# Designing a minibinder for a pectinesterase inhibitor domain

The target is a pectinesterase inhibitor domain-containing protein from Brassicales.

Target sequence: MSSSITVSLIFFLLSLGSTSSLPSKRSGYVQNACSVTHYQNLCVQSLAPFSSVAKNSPSKWARAGVSVAISDNKDVLRSLLRMRRSAFGKRDRVALSDCRELLQDSLDNLHKSLAVLRTLRAGEFQEQMSDLATWLSTALTDKDTCLDGFEKTSAKSAMVRMIRRRVTTSMYMSSISLALLNKLAANGL

Starting binder: MYFLAIYKILKERKKVIIRHKKRGTLNEERLFNKLKYIFSPKGVDEKELRKDFKKVMKALERES

Predicted complex (target, then binder):
Amino acid sequence: MSSSITVSLIFFLLSLGSTSSLPSKRSGYVQNACSVTHYQNLCVQSLAPFSSVAKNSPSKWARAGVSVAISDNKDVLRSLLRMRRSAFGKRDRVALSDCRELLQDSLDNLHKSLAVLRTLRAGEFQEQMSDLATWLSTALTDKDTCLDGFEKTSAKSAMVRMIRRRVTTSMYMSSISLALLNKLAANGL
Amino acid sequence: MYFLAIYKILKERKKVIIRHKKRGTLNEERLFNKLKYIFSPKGVDEKELRKDFKKVMKALERES
Repeated sequence: MSSSITVSLIFFLLSLGSTSSLPSKRSGYVQNACSVTHYQNLCVQSLAPFSSVAKNSPSKWARAGVSVAISDNKDVLRSLLRMRRSAFGKRDRVALSDCRELLQDSLDNLHKSLAVLRTLRAGEFQEQMSDLATWLSTALTDKDTCLDGFEKTSAKSAMVRMIRRRVTTSMYMSSISLALLNKLAANGL
Repeated sequence: MYFLAIYKILKERKKVIIRHKKRGTLNEERLFNKLKYIFSPKGVDEKELRKDFKKVMKALERES
């Protein structure tokens, strides 16, 4: 209701130097971009700052998703690297070591993805989408594999619970990036 | 149909995957469900996907 009224007022207010509809338009951009994801609240919260640059561009939204996924992956990996091995039982020490390796592999795949997203070319588009889908899917399944390594009885460990929370969110960021890529692939360059 | 795509996704961490399988801690069904999610946007033949997933797991075991 107020959106229709504010559109009319905005033509008038632009003459007076007010743009009250711009915040609504920017909010609409990220909500629309995130509508293809399974984690809409996380997507909106994480990607809202990119609205003014990305607007309706699927390629810029995919780039933004991967950029945020990289930043999150770096933070999680840093946390894993700071954890003391002595806080874990023998099997979970192996799981921690595996997760460090897997989060590094995920980060490498996300970096390759961002590099290609910055250099999309019409003549290479199908191959680029295939590579990107593989790399983002790899990043997603790396996190799932990390979670598999910890014993069921370790659910009572505060450290293991923290690992599970942080890695799960990171997996969601990879899923968001993949959904935005799929939108780009369907849209075309 | 799915073999090469699954293989490309999993190959770089085959040592970890196979270690988890040997230890009995690999949740193969959860991994399969992630693959099903990955392939769902373009339509997925779940039977064919599971068949190719099993073939990829065998291939990774032989390579390890």

All structures and binding effects here are computed estimates, untested by experiment.

## Round 1

Q: Binder loop residue Arg13 forms a salt bridge with target Asp142 and hydrogen bonds with Thr141 and Thr145. Binder Leu26 grazes target Asp148. What does Arg13Met+Leu26Lys do?

A: It is predicted to destabilize the complex greatly, so the starting binder remains the reference. No reliable pose emerges, leaving no contacts to show which mutation is responsible.

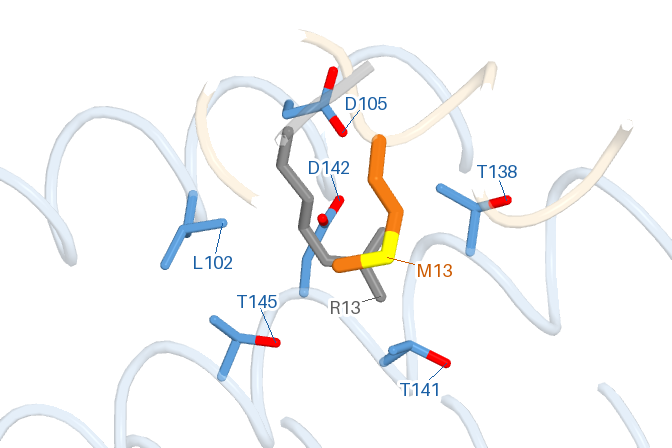
Arg13Met near target Thr141, Asp142 and Thr145, with the old side chain gray, the new one orange and target residues blue. The close-ups each come from a single predicted structure, whose polar contacts are dashed; the discussion ignores those that don't recur across predictions.

## Round 2

Q: Binder Ile9, in the first helix, rests against target Ser137 and Thr141, while binder Arg13 pairs with target Asp142. How does Ile9Ser+Arg13Leu fare?

A: The pair is predicted to be very harmful. The binder cannot be placed confidently; serine may be too small to replace isoleucine's packing.

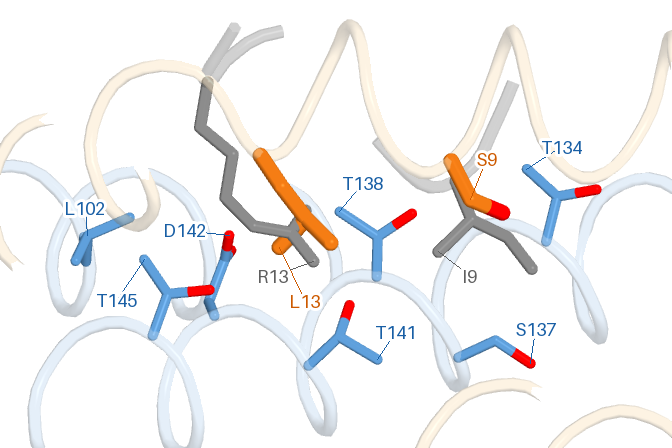
Ile9Ser+Arg13Leu laid onto the reference pose, near target Ser137, Thr141 and Asp142.

## Round 3

Q: Binder Arg13 bonds to target Thr141, Asp142 and Thr145, and binder loop residue Thr25 brushes target Arg91 and Asp148. What follows from Arg13Pro+Thr25Arg?

A: This is predicted to be helpful and becomes the reference. Pro13 only skims target Leu102 and Asp142, while Arg25 hydrogen-bonds to the backbone of target Gly149. That bond, or a loop stiffened by proline, may outweigh the lost salt bridge.

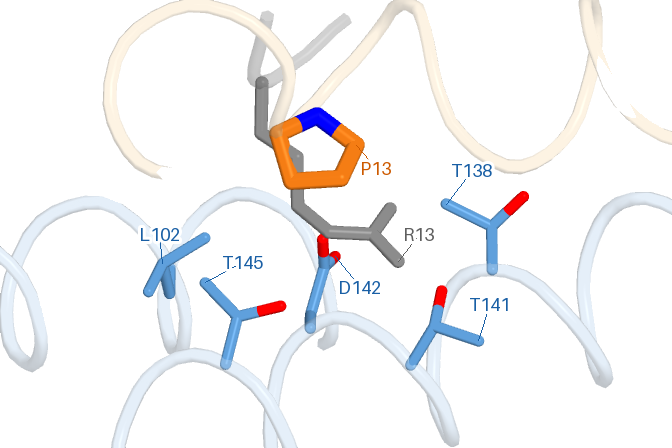
Arg13Pro beside target Leu102 and Asp142.

## Round 4

Q: Binder Ile9 and third-helix Ile38 both lean on target Ser137, and reach target Thr141 and Leu178 respectively. What about Ile9Thr+Ile38Ser?

A: Strong destabilization is predicted. Thr9 still meets target Ser137, but Ser38 hardly reaches its neighbors. Trading isoleucines for smaller, polar residues probably sacrifices hydrophobic packing.

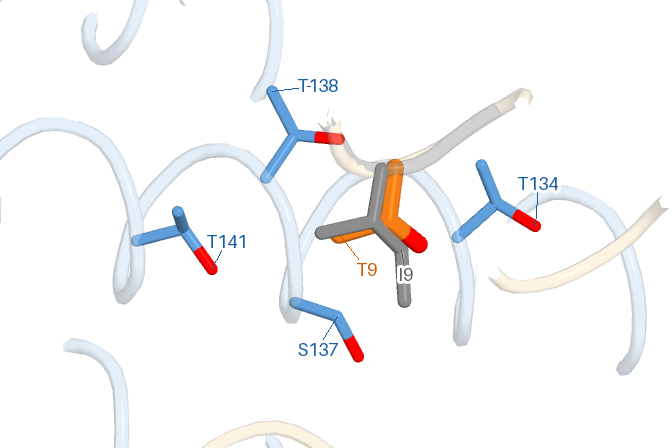
Ile9Thr near target Ser137, Thr138 and Thr141.

## Round 5

Q: Binder Glu12 lies against like-charged target Asp105. Binder Arg19 forms a salt bridge with target Asp98, as Arg30 does with target Asp144 and Asp148. What is the effect of Glu12Ser+Arg19Leu+Arg30Pro?

A: The combination is predicted to be very harmful. The binder adopts another pose, with no new residue in steady contact. Lost charge pairing is a plausible cause, and proline may also distort the third helix.

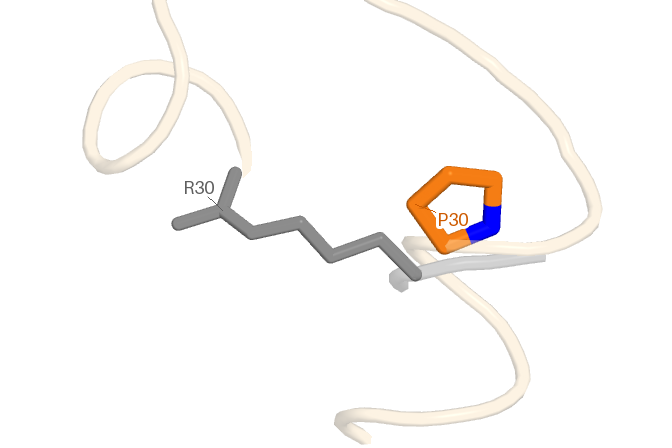
Arg30Pro, with the old binder laid onto the new pose and no target residue close enough to draw.

## Round 6

Q: Binder Ile9 contacts target Ser137 and Thr141, Glu12 adjoins target Asp105, and Lys34 lies along target Leu140, Asp144 and Met171. How does Ile9Phe+Glu12Asp+Lys34Tyr compare?

A: It is predicted to destabilize the complex severely. No dependable pose is found. The aromatic rings may crowd the interface, while aspartate retains the negative charge.

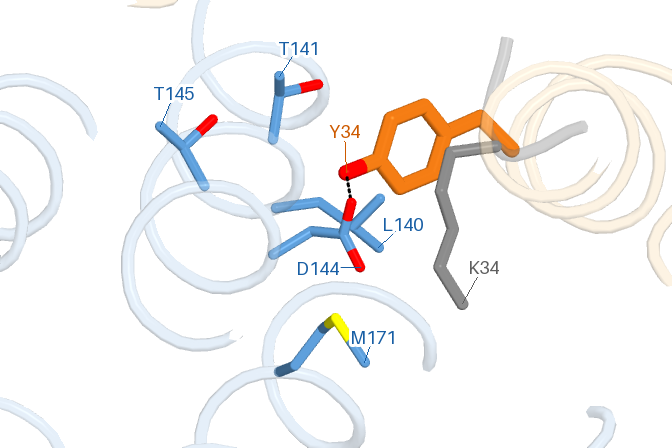
Lys34Tyr near target Leu140, Asp144 and Met171.

## Round 7

Q: With binder loop residue Glu12 beside target Asp105, and third-helix Lys34 against target Leu140, Asp144 and Met171, what does Glu12Ser+Lys34Met do?

A: Predicted to stabilize the complex, it becomes the reference. Ser12 hydrogen-bonds to target Asp105, Met34 still contacts target Leu140 and Asp144, and binder Arg19 gains a salt bridge with target Glu101. Replacing repulsion with a hydrogen bond probably helps, though neither mutation is tested alone.

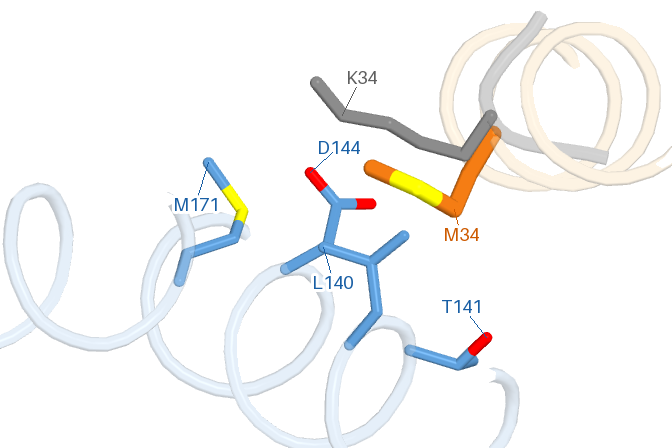
Lys34Met beside target Leu140, Asp144 and Met171.

## Round 8

Q: Binder Arg23 grazes target Val94 and Asp98. Binder Tyr37, in the third helix, nestles against target His38 and Leu140 and hydrogen-bonds to Ser175. What happens with Arg23Val+Tyr37Ser?

A: The change is predicted to be harmful. Val23 has no lasting contact and Ser37 scarcely reaches target His38. Serine keeps a hydroxyl but probably lacks the ring's reach and packing surface.

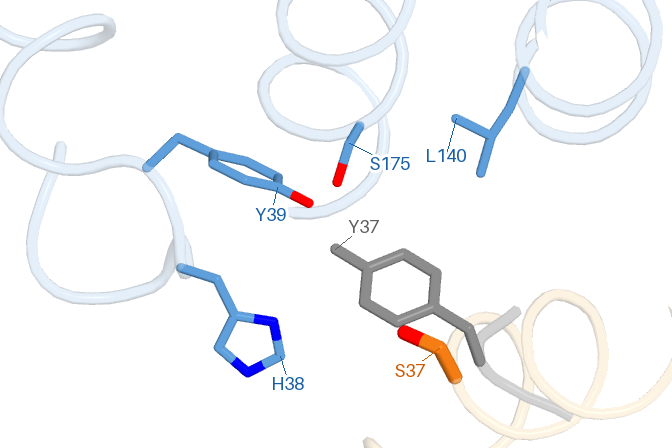
Tyr37Ser near target His38, Leu140 and Ser175.

## Round 9

Q: Binder Ile9 now contacts target Thr134 and Ser137, while second-helix Val16 fits against target Asp98, Glu101 and Leu102. How does Ile9Ser+Val16Tyr fare?

A: The prediction is a far less stable complex, with no trustworthy pose. Serine may leave a gap, tyrosine may overfill valine's space, or both.

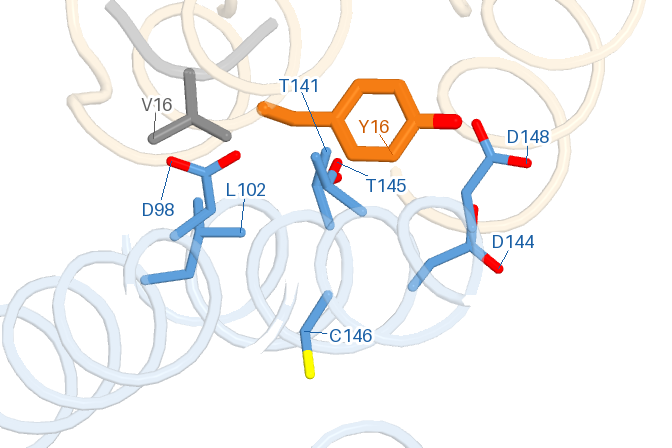
Val16Tyr laid onto the reference pose, near target Asp98, Leu102 and Thr145.

## Round 10

Q: Binder Arg25 now lies against like-charged target Arg91, and binder Pro41 brushes target Asn182. What does Arg25Lys+Pro41Lys bring?

A: It is predicted to destabilize the complex. Lys25 bonds to target Glu151 and the Gly149 backbone, and Lys41 rests on target Asn182. However, binder Val16 and Arg19 lose target Glu101, which may outweigh those gains.

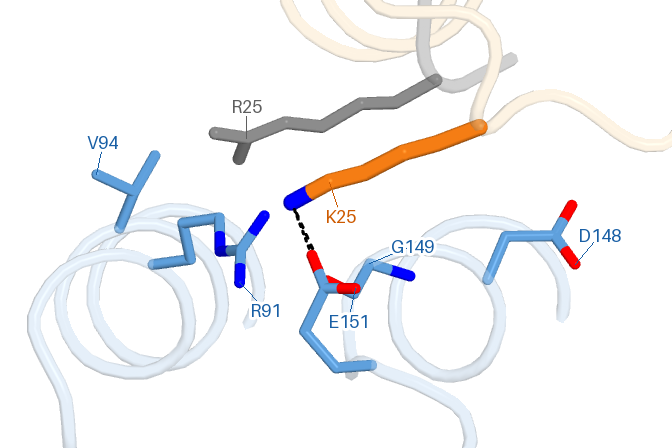
Arg25Lys near target Arg91, Gly149 and Glu151.

## Round 11

Q: Binder Ser12 hydrogen-bonds to target Asp105, and binder Arg30 pairs with target Asp144. What about Ser12Tyr+Arg30Asn?

A: These mutations are predicted to be very harmful, and the binder's placement becomes uncertain. Asparagine's inability to form a salt bridge may matter, as may tyrosine's bulk.

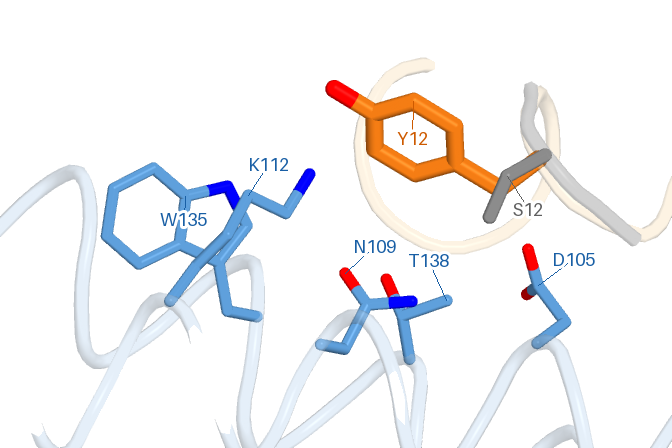
Ser12Tyr near target Asp105, Asn109 and Thr138.

## Round 12

Q: Binder Ile9 contacts target Thr134 and Ser137, Leu10 skims target Thr141, and Pro13 sits on target Thr138. How does Ile9Leu+Leu10Arg+Pro13Ile compare?

A: A large destabilization is predicted. Leu9 keeps similar packing, but Arg10 and Ile13 find no steady partners. The pose shifts and binder Val16 leaves target Asp98 and Glu101, suggesting that this stretch helps position the second helix.

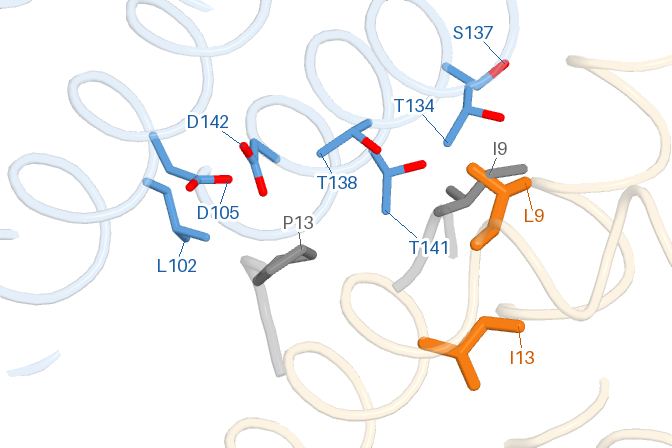
Ile9Leu+Pro13Ile near target Thr134, Ser137 and Thr138.

## Round 13

Q: Besides its packing, binder Ile9 has a backbone hydrogen bond with target Thr138. Binder Pro41 lightly touches target Asn182. What does Ile9Met+Pro41Lys do?

A: It is predicted to be very harmful. Met9 keeps target Ser137, but its backbone bond moves to target Thr141; Lys41 only grazes target Val36 and Asn182. Flexible methionine may seat the helix differently from branched isoleucine, though lysine could share the blame.

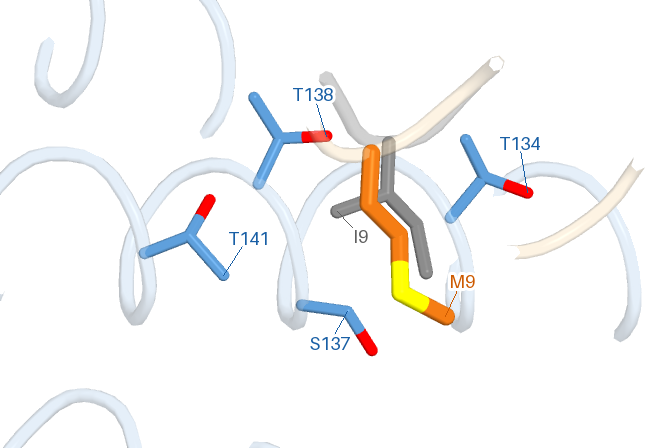
Ile9Met beside target Ser137, Thr138 and Thr141.

## Round 14

Q: Binder His20, in the second helix, hydrogen-bonds to target Asp98. Binder Met34 contacts target Leu140 and Asp144, while binder Lys42 has no steady partner. What follows from His20Met+Met34Ala+Lys42Gln?

A: The trio is predicted to be helpful and becomes the reference. Met20 lies against target Asp98 and Thr145, Ala34 retains target Asp144, and Gln42 brushes target Asn182. Binder Ser12 also gains a hydrogen bond to target Asn109. The helices may settle more snugly, but no single mutation can be credited.

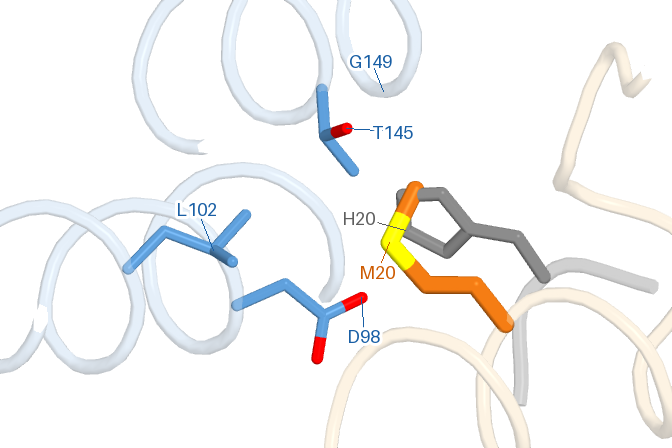
His20Met near target Asp98 and Thr145.

## Round 15

Q: Binder Met20 contacts target Asp98 and Thr145, and binder Arg30 now forms salt bridges with target Asp144 and Glu151. How does Met20Asn+Arg30Tyr fare?

A: It is predicted to destabilize the complex greatly. Both new residues make only glancing contact, so lost packing and charge pairing are the likely costs.

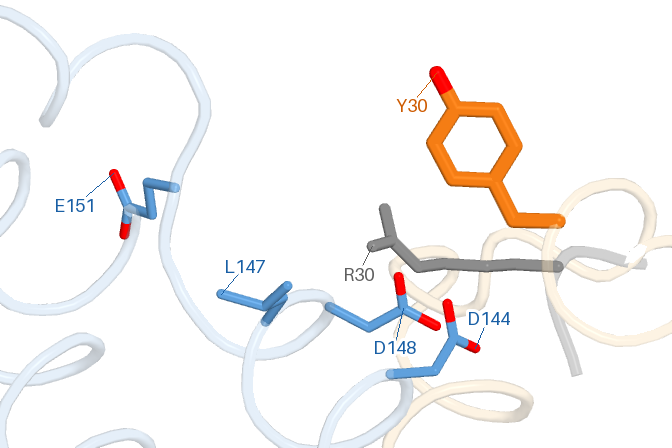
Arg30Tyr near target Asp144, Asp148 and Glu151.

## Round 16

Q: Binder Leu26 skims target Thr145 and Asp148, and binder Pro41 grazes target Asn182. What is the effect of Leu26Met+Pro41Asn?

A: The pair is predicted to be harmless but brings no clear gain, so the reference stays. Met26 and Asn41 keep the same faint contacts, probably too peripheral to matter much.

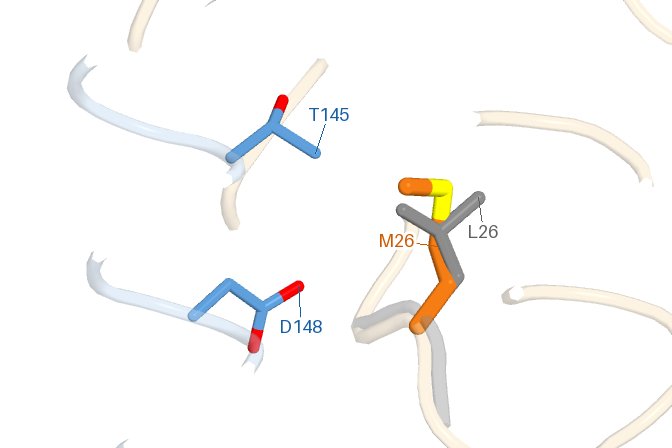
Leu26Met beside target Thr145 and Asp148.

## What the predictions favor

The best design, from round 14, carries Glu12Ser+Arg13Pro+His20Met+Thr25Arg+Lys34Ala+Lys42Gln. Its interface is confidently modeled, and its complex is predicted to be far more stable than the starting one.

Final binder: MYFLAIYKILKSPKKVIIRMKKRGRLNEERLFNALKYIFSPQGVDEKELRKDFKKVMKALERES

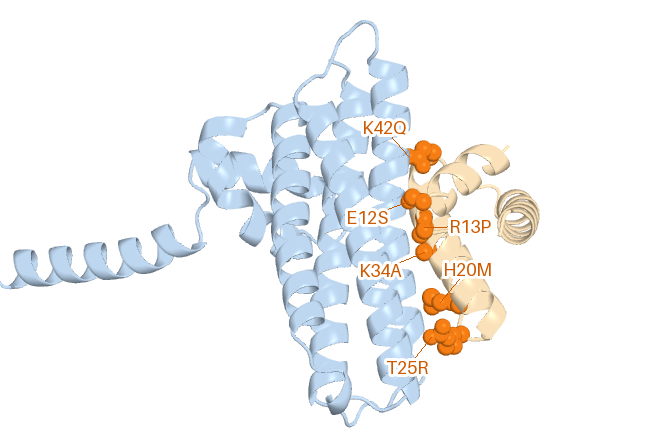
The final complex, with the target pale blue, the binder pale orange and side chains that differ from the start as orange spheres.

Because mutations always come in groups, individual preferences are inferences. Against this acidic, largely helical surface, the predictions favor binder Arg19 facing target Asp98 and Glu101, and binder Arg30 facing target Asp144 and Glu151. Beside target Asp105, they favor a small, neutral hydrogen-bonding residue, Ser12, followed by Pro13.

Favored packing comes from the binder's branched Ile9, Val16 and Ile38, with flexible Met20 and a Tyr37 that offers both ring and hydroxyl. Alanine suffices at binder position 34.

The predictions argue against replacing binder Ile9 or Arg30, shrinking Tyr37 or Ile38 to serine, and placing bulky aromatics at binder positions 12, 16 or 34.